# Designing a minibinder for a DUF951 protein

A surface that mixes oily side chains with lysines and arginines asks two things of a binder. Nonpolar groups need to be covered closely enough to exclude water, while charged groups need either a partner or continued access to solvent. Our target, a DUF951 domain-containing protein from Criibacterium, presents just this mixture. Every structure and effect described here is a computed prediction, plausible but untested by experiment.

The target sequence: MEIKKSNEIAGKYLVLDNANEVASFIFQKQELEPYSNIKNGKWLSNFDYVSIYNIQTGINSSDLVDKIITLAINTCKKKQIRSLRSHIIKNNDEYKTILKSHGFKHCGFVNIEEIEYAAYELLVIPYVLGDRVMLKKEHPCGGNTFKISRLGMDIKLECEKCGSIVWLKRSDLNKRVKKRL

The starting minibinder, 71 residues long: MYFMNEYGQYYQFTEEEYLAGNYDPDAYDEPVELDEDQILEAMYYDLRERQGFSEEETQLIIAFFRQFDEQ

Predicted structure:
């Protein structure tokens, strides 16, 4: 199995099995204007993103869709691209299930050429040093904005109001983040 | 041997430390910058050893990574 860039459509890739096309998808860093007009929700971040969409496969191909999503996530992570976004026509429950199994979160809806799509985002790299986050629970000083100063097995946060240090596990931080600044 | 943590930072570990899953947490405080060949080597070991992909799947992912133009 191999993947080739399409000669006809920018950002399109073809999946070949013994020279036969078995899937195609769009994977590109180009900003999509409709994503700026997301409705009934908001994106998880303002990070630069890559989009993956129009995954087209043959019959009984949920494993192939899963592999394409895995491939996209690993490429983003290794290229230091923090956000992966997608949009799916609302009646495609199979693709929604696969996206959710990879940790994608439903963020709202976007209209593209008068068609409504469900919008999904995965933060492939949710935290880097120097990130600022607002937490749901205030520090005793009354501040709720924190700067990430260490990333390891535990995450070190510094309150921007008083400078006090909080250590959280990644899972606890994920639950406590109210807004990424 | 270079290890990429879940935050996208690269750290230097001995092969023995990497394979045992035993690494110094303080290494996360001083990440290293890698050239392209070092990134590909780290990517190969991450996919094969940490994520458990087959050689065929690993080579497919690396080949796609190399052809993706993010500009």
């Amino acid at each position: 199995m191999e993947i080739k860039k399409s000669n006809e459509i920018a950002g399109k890739y073809l999946v070949l099995d013994n020279a036969n096309e078995v899937a195609s998808f769009i994977f590109q860093k180009q900003e999509l204007e409709p994503y700026s007009n997301i409705k009934n929700g908001k994106w998880l971040s303002n990070f630069d993103y890559v989009s993956i969409y129009n995954i087209q496969t043959g019959i009984n191909s949920s494993d192939l869709v899963d592999k394409i999503i895995t491939l996209a996530i690993n490429t983003c992570k290794k290229k230091q691209i923090r956000s992966l976004r997608s949009h799916i026509i609302k009646n495609n429950d199979e693709y929604k299930t696969i996206l959710k199994s990879h940790g994608f979160k439903h963020c709202g809806f976007v209209n593209i050429e008068e068609i409504e799509y469900a919008a999904y985002e995965l933060l492939v790299i949710p935290y880097v040093l120097g990130d600022r986050v607002m937490l749901k629970k205030e520090h005793p000083c009354g501040g709720n904005t924190f700067k990430i100063s260490r990333l390891g097995m535990d995450i070190k946060l510094e309150c921007e109001k008083c400078g006090s240090i909080v250590w959280l596990k990644r899972s606890d931080l994920n639950k406590r983040v109210k807004k990424r600044l | 041997m270079y290890f990429m943590n879940e935050y996208g930072q690269y750290y230097q570990f001995t092969e023995e430390e990497y394979l045992a899953g035993n690494y110094d947490p303080d290494a996360y405080d001083e990440p290293v910058e890698l050239d392209e060949d070092q990134i590909l080597e780290a990517m190969y070991y991450d996919l094969r050893e940490r994520q458990g992909f087959s050689e065929e799947e690993t080579q497919l992912i690396i080949a796609f990574f190399r052809q993706f133009d993010e500009q």

Each candidate mutates the working design, meaning the best binder so far. Mutations always refer to the binder.

## The fourth helix and nearby positions

The first candidate combines Y11R and F64Y. Binder Tyr11, on the second strand, has no steady target contact, while Phe64, on the fourth helix, nestles among target Ile3, Tyr13, Phe25, Phe27, Leu71 and Thr75. If these mutations are made, binding is likely to be far poorer. No reliable bound arrangement emerges, and the pair is dropped. Burying a hydroxyl in such oily surroundings could be costly, though Y11R may also contribute.

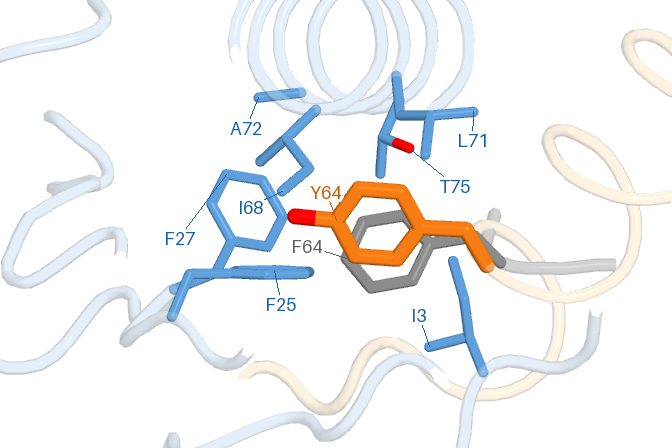
F64Y near target Ile3, Phe25, Phe27 and Leu71, with the old side chain gray, the new one orange and target residues blue. Dashes in these pictures mark polar contacts in a single prediction; the text goes by what most predictions agree on, which may be fewer bonds.

Next come G8D and F65L. Binder Gly8 makes a backbone hydrogen bond to target Gln80, and Phe65 lies against target Thr75, Lys78 and Lys79, with a backbone hydrogen bond to Lys79. In this binder, the pair is predicted to reduce binding, so it is set aside. Asp8 gains a salt bridge to target Lys77 and Leu65 keeps the same neighbors, but both backbone bonds disappear. Binder Tyr7 also loses target Tyr127 and Leu151, suggesting a shift that the new charge pair cannot repay.

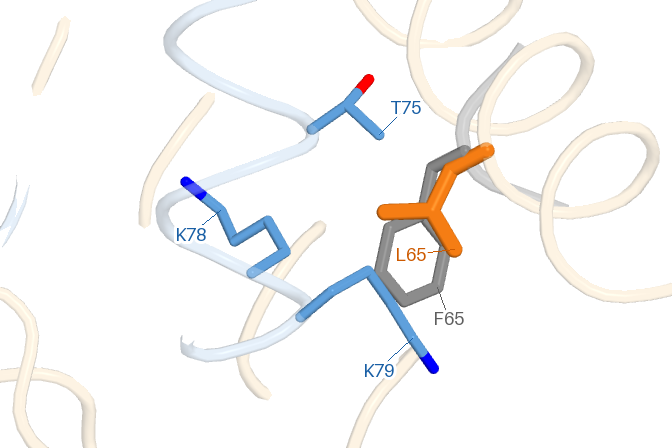
F65L beside target Thr75, Lys78 and Lys79.

E57D and F68Y alter opposite ends of the helix. Binder Glu57 pairs with target Lys67, while Phe68, in the following loop, touches target Phe27, Val50 and Thr75 and bonds through its backbone to Lys79. Applied to the working design, these mutations are predicted to be roughly binding-neutral, and are not kept. Asp57 preserves the salt bridge. Tyr68 loses Val50 and the backbone bond but still covers Phe27 and Thr75, which may be enough.

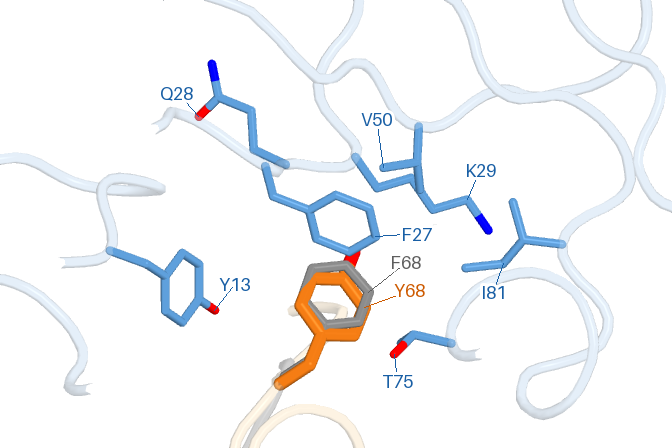
F68Y among target Phe27, Val50, Thr75 and Ile81.

Another candidate pairs Q67R with F68D. Binder Gln67 hydrogen-bonds to the backbone of target Ile3 and rests on Tyr13, while Phe68 covers the patch around target Phe27. The model says these mutations greatly weaken the interface. It finds no convincing complex, and both are discarded. Aspartate would put a charge where a ring sat, and arginine would approach target Lys4 and Lys5, so either could be responsible.

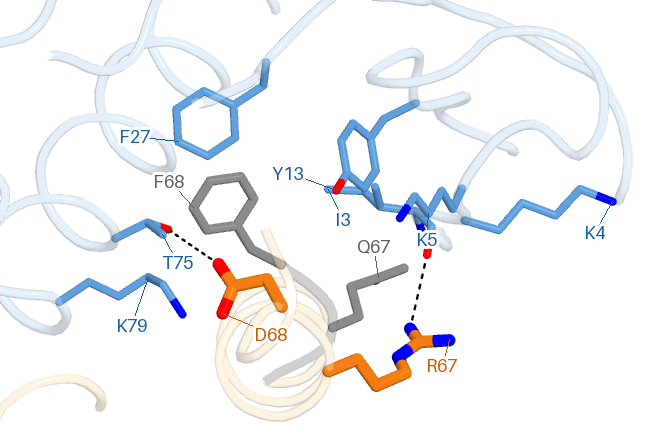
F68D and Q67R near target Ile3, Lys4, Lys5, Tyr13 and Phe27.

Now E6D is combined with F64Y. Binder Glu6, in the loop between the first two strands, leans on target Arg170, and Phe64 occupies its hydrophobic pocket. This variant should bind far less tightly than the working design. It has no dependable docking geometry and is dropped. A similar result with a different partner mutation strengthens the suspicion that the pocket dislikes tyrosine's hydroxyl.

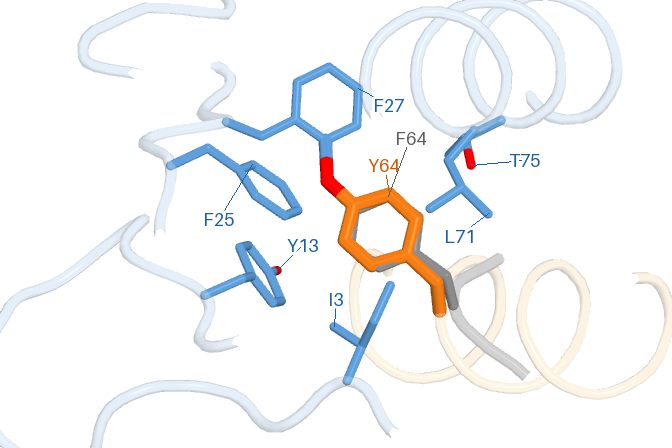
F64Y surrounded by target Ile3, Tyr13, Phe25, Phe27, Leu71 and Thr75.

## The lysine and arginine flank

D29V and D46R change acids on the binder's second and third helices. Asp29 forms a salt bridge with target Arg150, and Asp46 forms one with target Lys78. If both mutations are made, binding is likely to be much poorer. The model cannot place this candidate with confidence, and it is rejected. Removing both acids while pointing a positive charge toward Lys78 is a plausible cause.

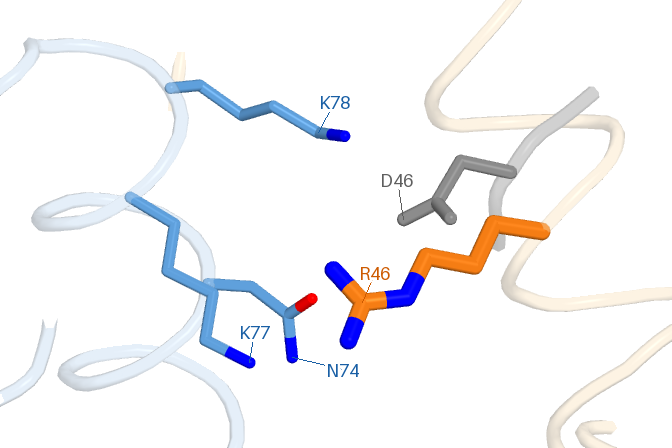
D46R beside target Asn74, Lys77 and Lys78.

The next pairing is E6D with E70P. Binder Glu6 touches target Arg170, and Glu70, in the tail, touches target Lys79. In this binder, the pair is expected to boost binding, and both mutations enter the working design. Asp6 forms a salt bridge with Arg170, while Pro70 settles against target Lys29 and Ile81. Proline may help by stiffening the tail and offering a nonpolar ring, but this comparison cannot divide the credit.

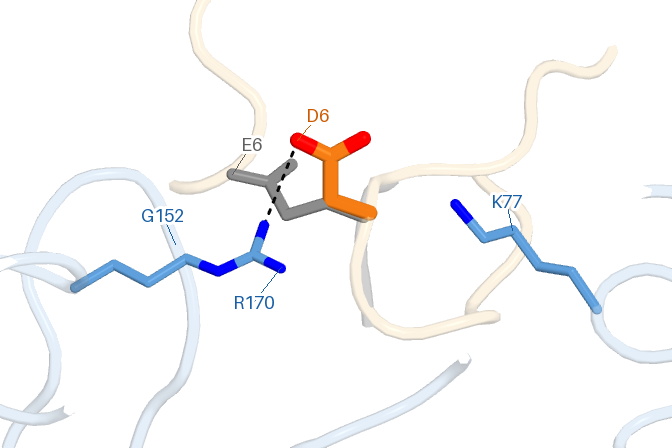
E6D near target Lys77, Gly152 and Arg170.

## The hydrophobic pocket and the opening strands

L60V and F64N lie a helical turn apart. Binder Leu60 covers target Met1, Glu2 and Ile3, next to the pocket holding Phe64. Applied to the working design, these mutations are predicted to strongly disfavor binding. No credible complex forms, so neither is retained. Both side chains shrink and asparagine is polar, which probably leaves the hydrophobic surface poorly covered.

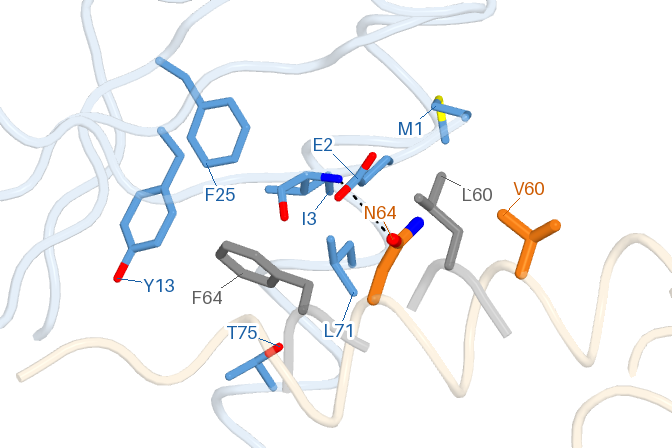
F64N and L60V near target Met1, Ile3, Tyr13, Phe25 and Leu71.

D6E and R66K each preserve charge. Binder Asp6 pairs with target Arg170, whereas Arg66 has no lasting target contact. The model says the interface stays about as strong, and the working design is unchanged. Glu6 touches Arg170 without the salt bridge, and Lys66 remains unengaged. Since restoring glutamate seems to cost little, Pro70 may account for more of the earlier gain.

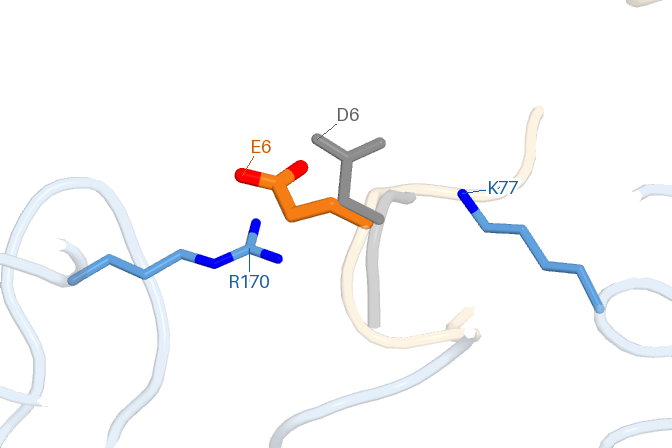
D6E beside target Lys77 and Arg170.

Next are M4R and Y7M. Binder Met4, on the first strand, lies across target Lys77 and Lys78. Binder Tyr7 contacts target Tyr127, Leu151, Gly152, Ile155 and Arg170, and hydrogen-bonds to the Gly152 backbone. This variant should bind less tightly than the working design, and is not adopted. Arg4 bonds to the Lys77 backbone but brings its charge close to Lys78, while Met7 moves to target Val128 and Leu129. Repulsion and the loss of tyrosine's contacts could both matter.

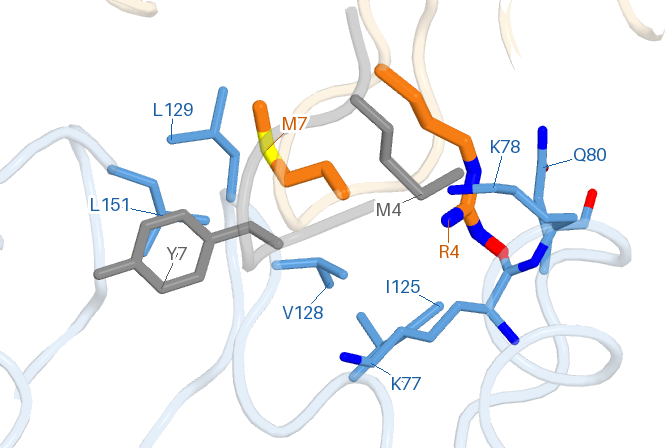
Y7M and M4R near target Lys77, Lys78, Val128, Leu129 and Leu151.

M43F is then tried with F64N. Binder Met43, on the third helix, rests on target Lys78, and Phe64 sits in the pocket lined by target Phe25 and Leu71. If these mutations are made, binding is likely to be far poorer. The bound arrangement is again uncertain, and both are dropped. Position 64 never changes alone, but its tyrosine and asparagine variants all fit a preference for a large, wholly nonpolar side chain.

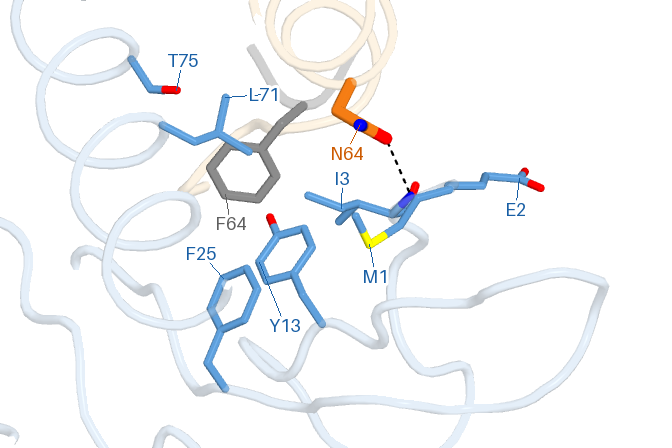
F64N near target Ile3, Tyr13, Phe25, Leu71 and Thr75.

## Along the fourth helix

E56L and Q67L introduce leucines at either end of the helix. Binder Glu56 only grazes target Met1, while Gln67 now hydrogen-bonds to the backbones of target Ile3 and Lys5. In this binder, the pair is predicted to leave binding much the same, and is not carried forward. Leu56 finds no steady partner. Leu67 lies against target Ile3, Lys4, Lys5 and Tyr13, so packing may make up for the lost hydrogen bonds.

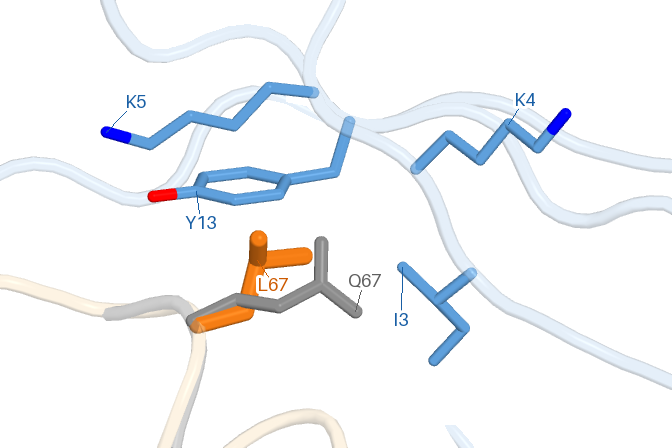
Q67L beside target Ile3, Lys4, Lys5 and Tyr13.

D29L and E57P follow. Binder Asp29 has no stable target contact in the current model, and Glu57 pairs with target Lys67. Applied to the working design, these mutations are expected to be about binding-neutral, and neither is kept. Both new residues stay clear of the target, so the Lys67 salt bridge appears dispensable. This tolerance at position 29 also makes D46R the likelier cause of the earlier loss with D29V.

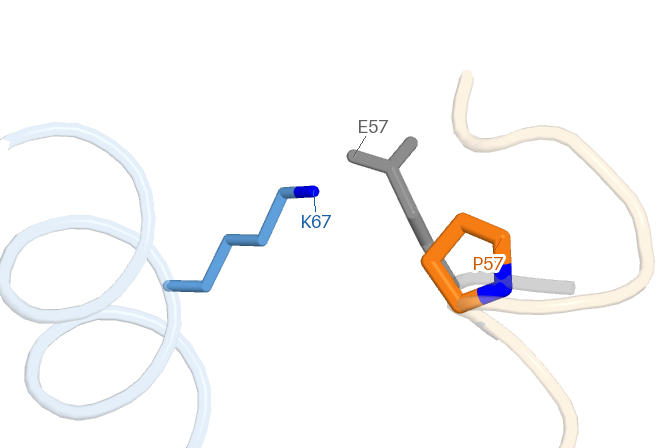
E57P near target Lys67.

M4Q and F65Y both border the target's lysine cluster. Binder Met4 touches target Lys77 and Lys78, while Phe65 touches target Thr75, Lys78 and Lys79. The model says the pair strengthens the interface, and both join the working design. Gln4 hydrogen-bonds to the Lys77 backbone and to Lys78, and binder Asn5 gains a backbone bond to Lys77. Tyr65 retains phenylalanine's contacts. The added polar bonds offer an explanation, although neither mutation is isolated.

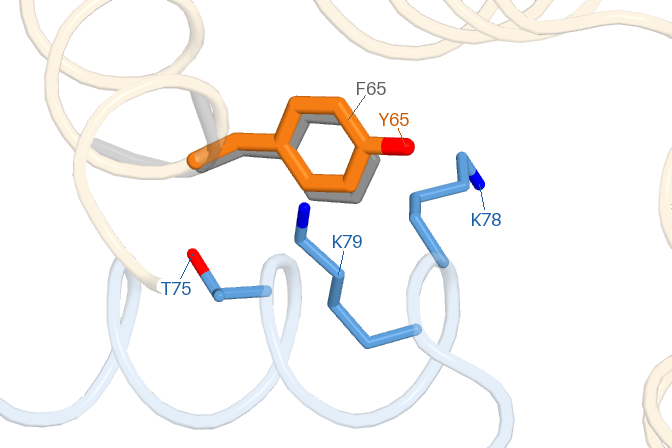
F65Y against target Thr75, Lys78 and Lys79.

## Around target Arg170 and Lys77

D6E is now combined with Q71E. Binder Asp6 bridges target Lys77 and Arg170, and the terminal Gln71 just brushes target Lys29. This variant should bind about as well as the working design, which stays as it is. Glu6 keeps the Arg170 salt bridge but not the one to Lys77, and Glu71 makes no steady contact. Either acid seems adequate at position 6.

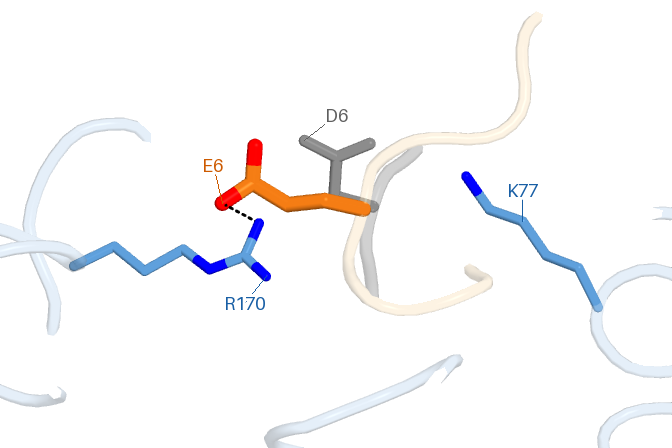
D6E near target Lys77 and Arg170.

Q4D comes with E56D. Binder Gln4 hydrogen-bonds to target Lys77 and Lys78, while Glu56 makes only glancing contact with target Met1. If these mutations are made, binding is likely to be better, so both are adopted. Asp4 forms a salt bridge with target Arg170, and binder Phe3 now lies on Lys77 and Lys78, although binder Asp6 loses its bridge to Lys77. Asp56 has no steady contact, so the rearrangement around position 4 is the more plausible source of the gain.

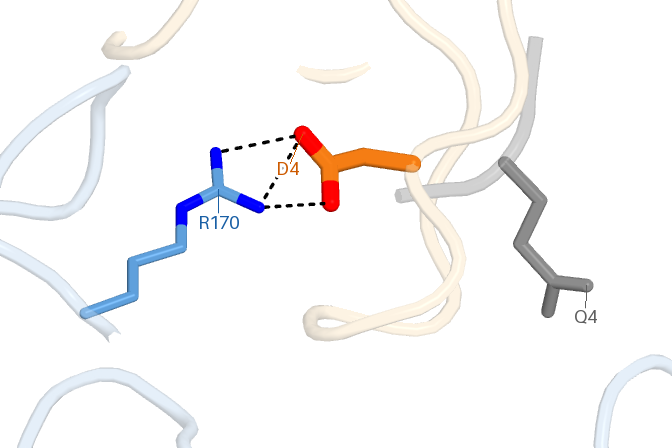
Q4D beside target Arg170, with the old binder laid onto the new pose.

Y65M is paired with Q67L. Binder Tyr65 lies along target Thr75, Lys78 and Lys79, and Gln67 bonds to the backbones of target Ile3 and Lys5. In this binder, the pair is predicted to reduce binding, and is not retained. Met65 picks up target Asn74 and keeps its backbone bond to Lys79, but no longer packs against that lysine. Leu67 again covers target Ile3, Lys4, Lys5 and Tyr13. Because Q67L seemed tolerated earlier, suspicion falls on losing the ring at position 65, echoing the F65L candidate.

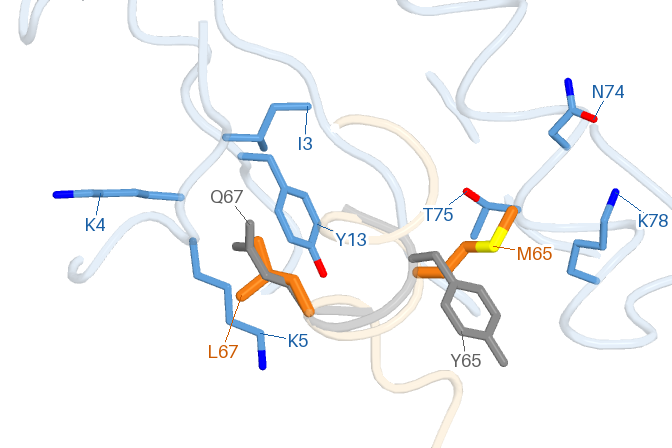
Y65M and Q67L near target Ile3, Lys5, Tyr13, Asn74, Thr75 and Lys78.

## What this target wants

The best design differs from the start by M4D, E6D, E56D, F65Y and E70P. It is predicted to bind far better, with a confidently modelled interface.

Its sequence: MYFDNDYGQYYQFTEEEYLAGNYDPDAYDEPVELDEDQILEAMYYDLRERQGFSEDETQLIIAFYRQFDPQ

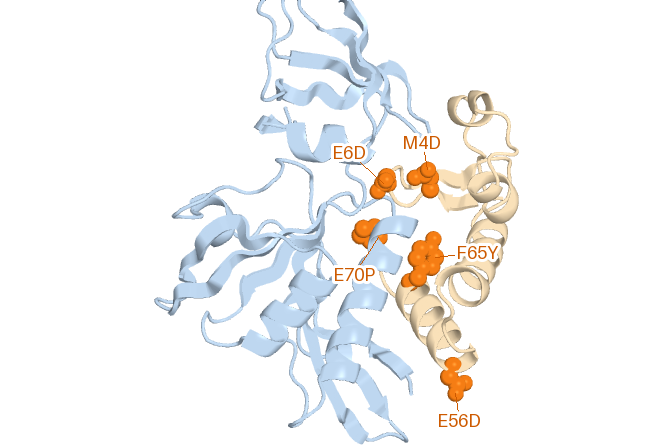
The whole final complex, with the target pale blue, the binder pale orange and the side chains that differ from the start shown as orange spheres.

The predictions favor a hydrophobic center built on binder Phe64, which fills the pocket around target Ile3, Phe25, Phe27 and Leu71, with binder Leu60 alongside. They favor aromatic rings at binder positions 65 and 68, and Tyr7 against target Leu151 and Gly152. Binder Pro70 suits the surface by target Ile81.

Around that center, they favor acids facing the target's positive charges: binder Asp4 and an acid at position 6 for target Arg170, and binder Asp46 for target Lys78. Binder positions 29, 56, 57, 66 and 71 look more forgiving.

Because the mutations came in pairs, the cautions are inferences too. The predictions argue against polar groups at binder position 64, a charge at 68, aliphatic replacements for the rings at 7 and 65, and arginine at 4 or 46, where it would face the target's lysines.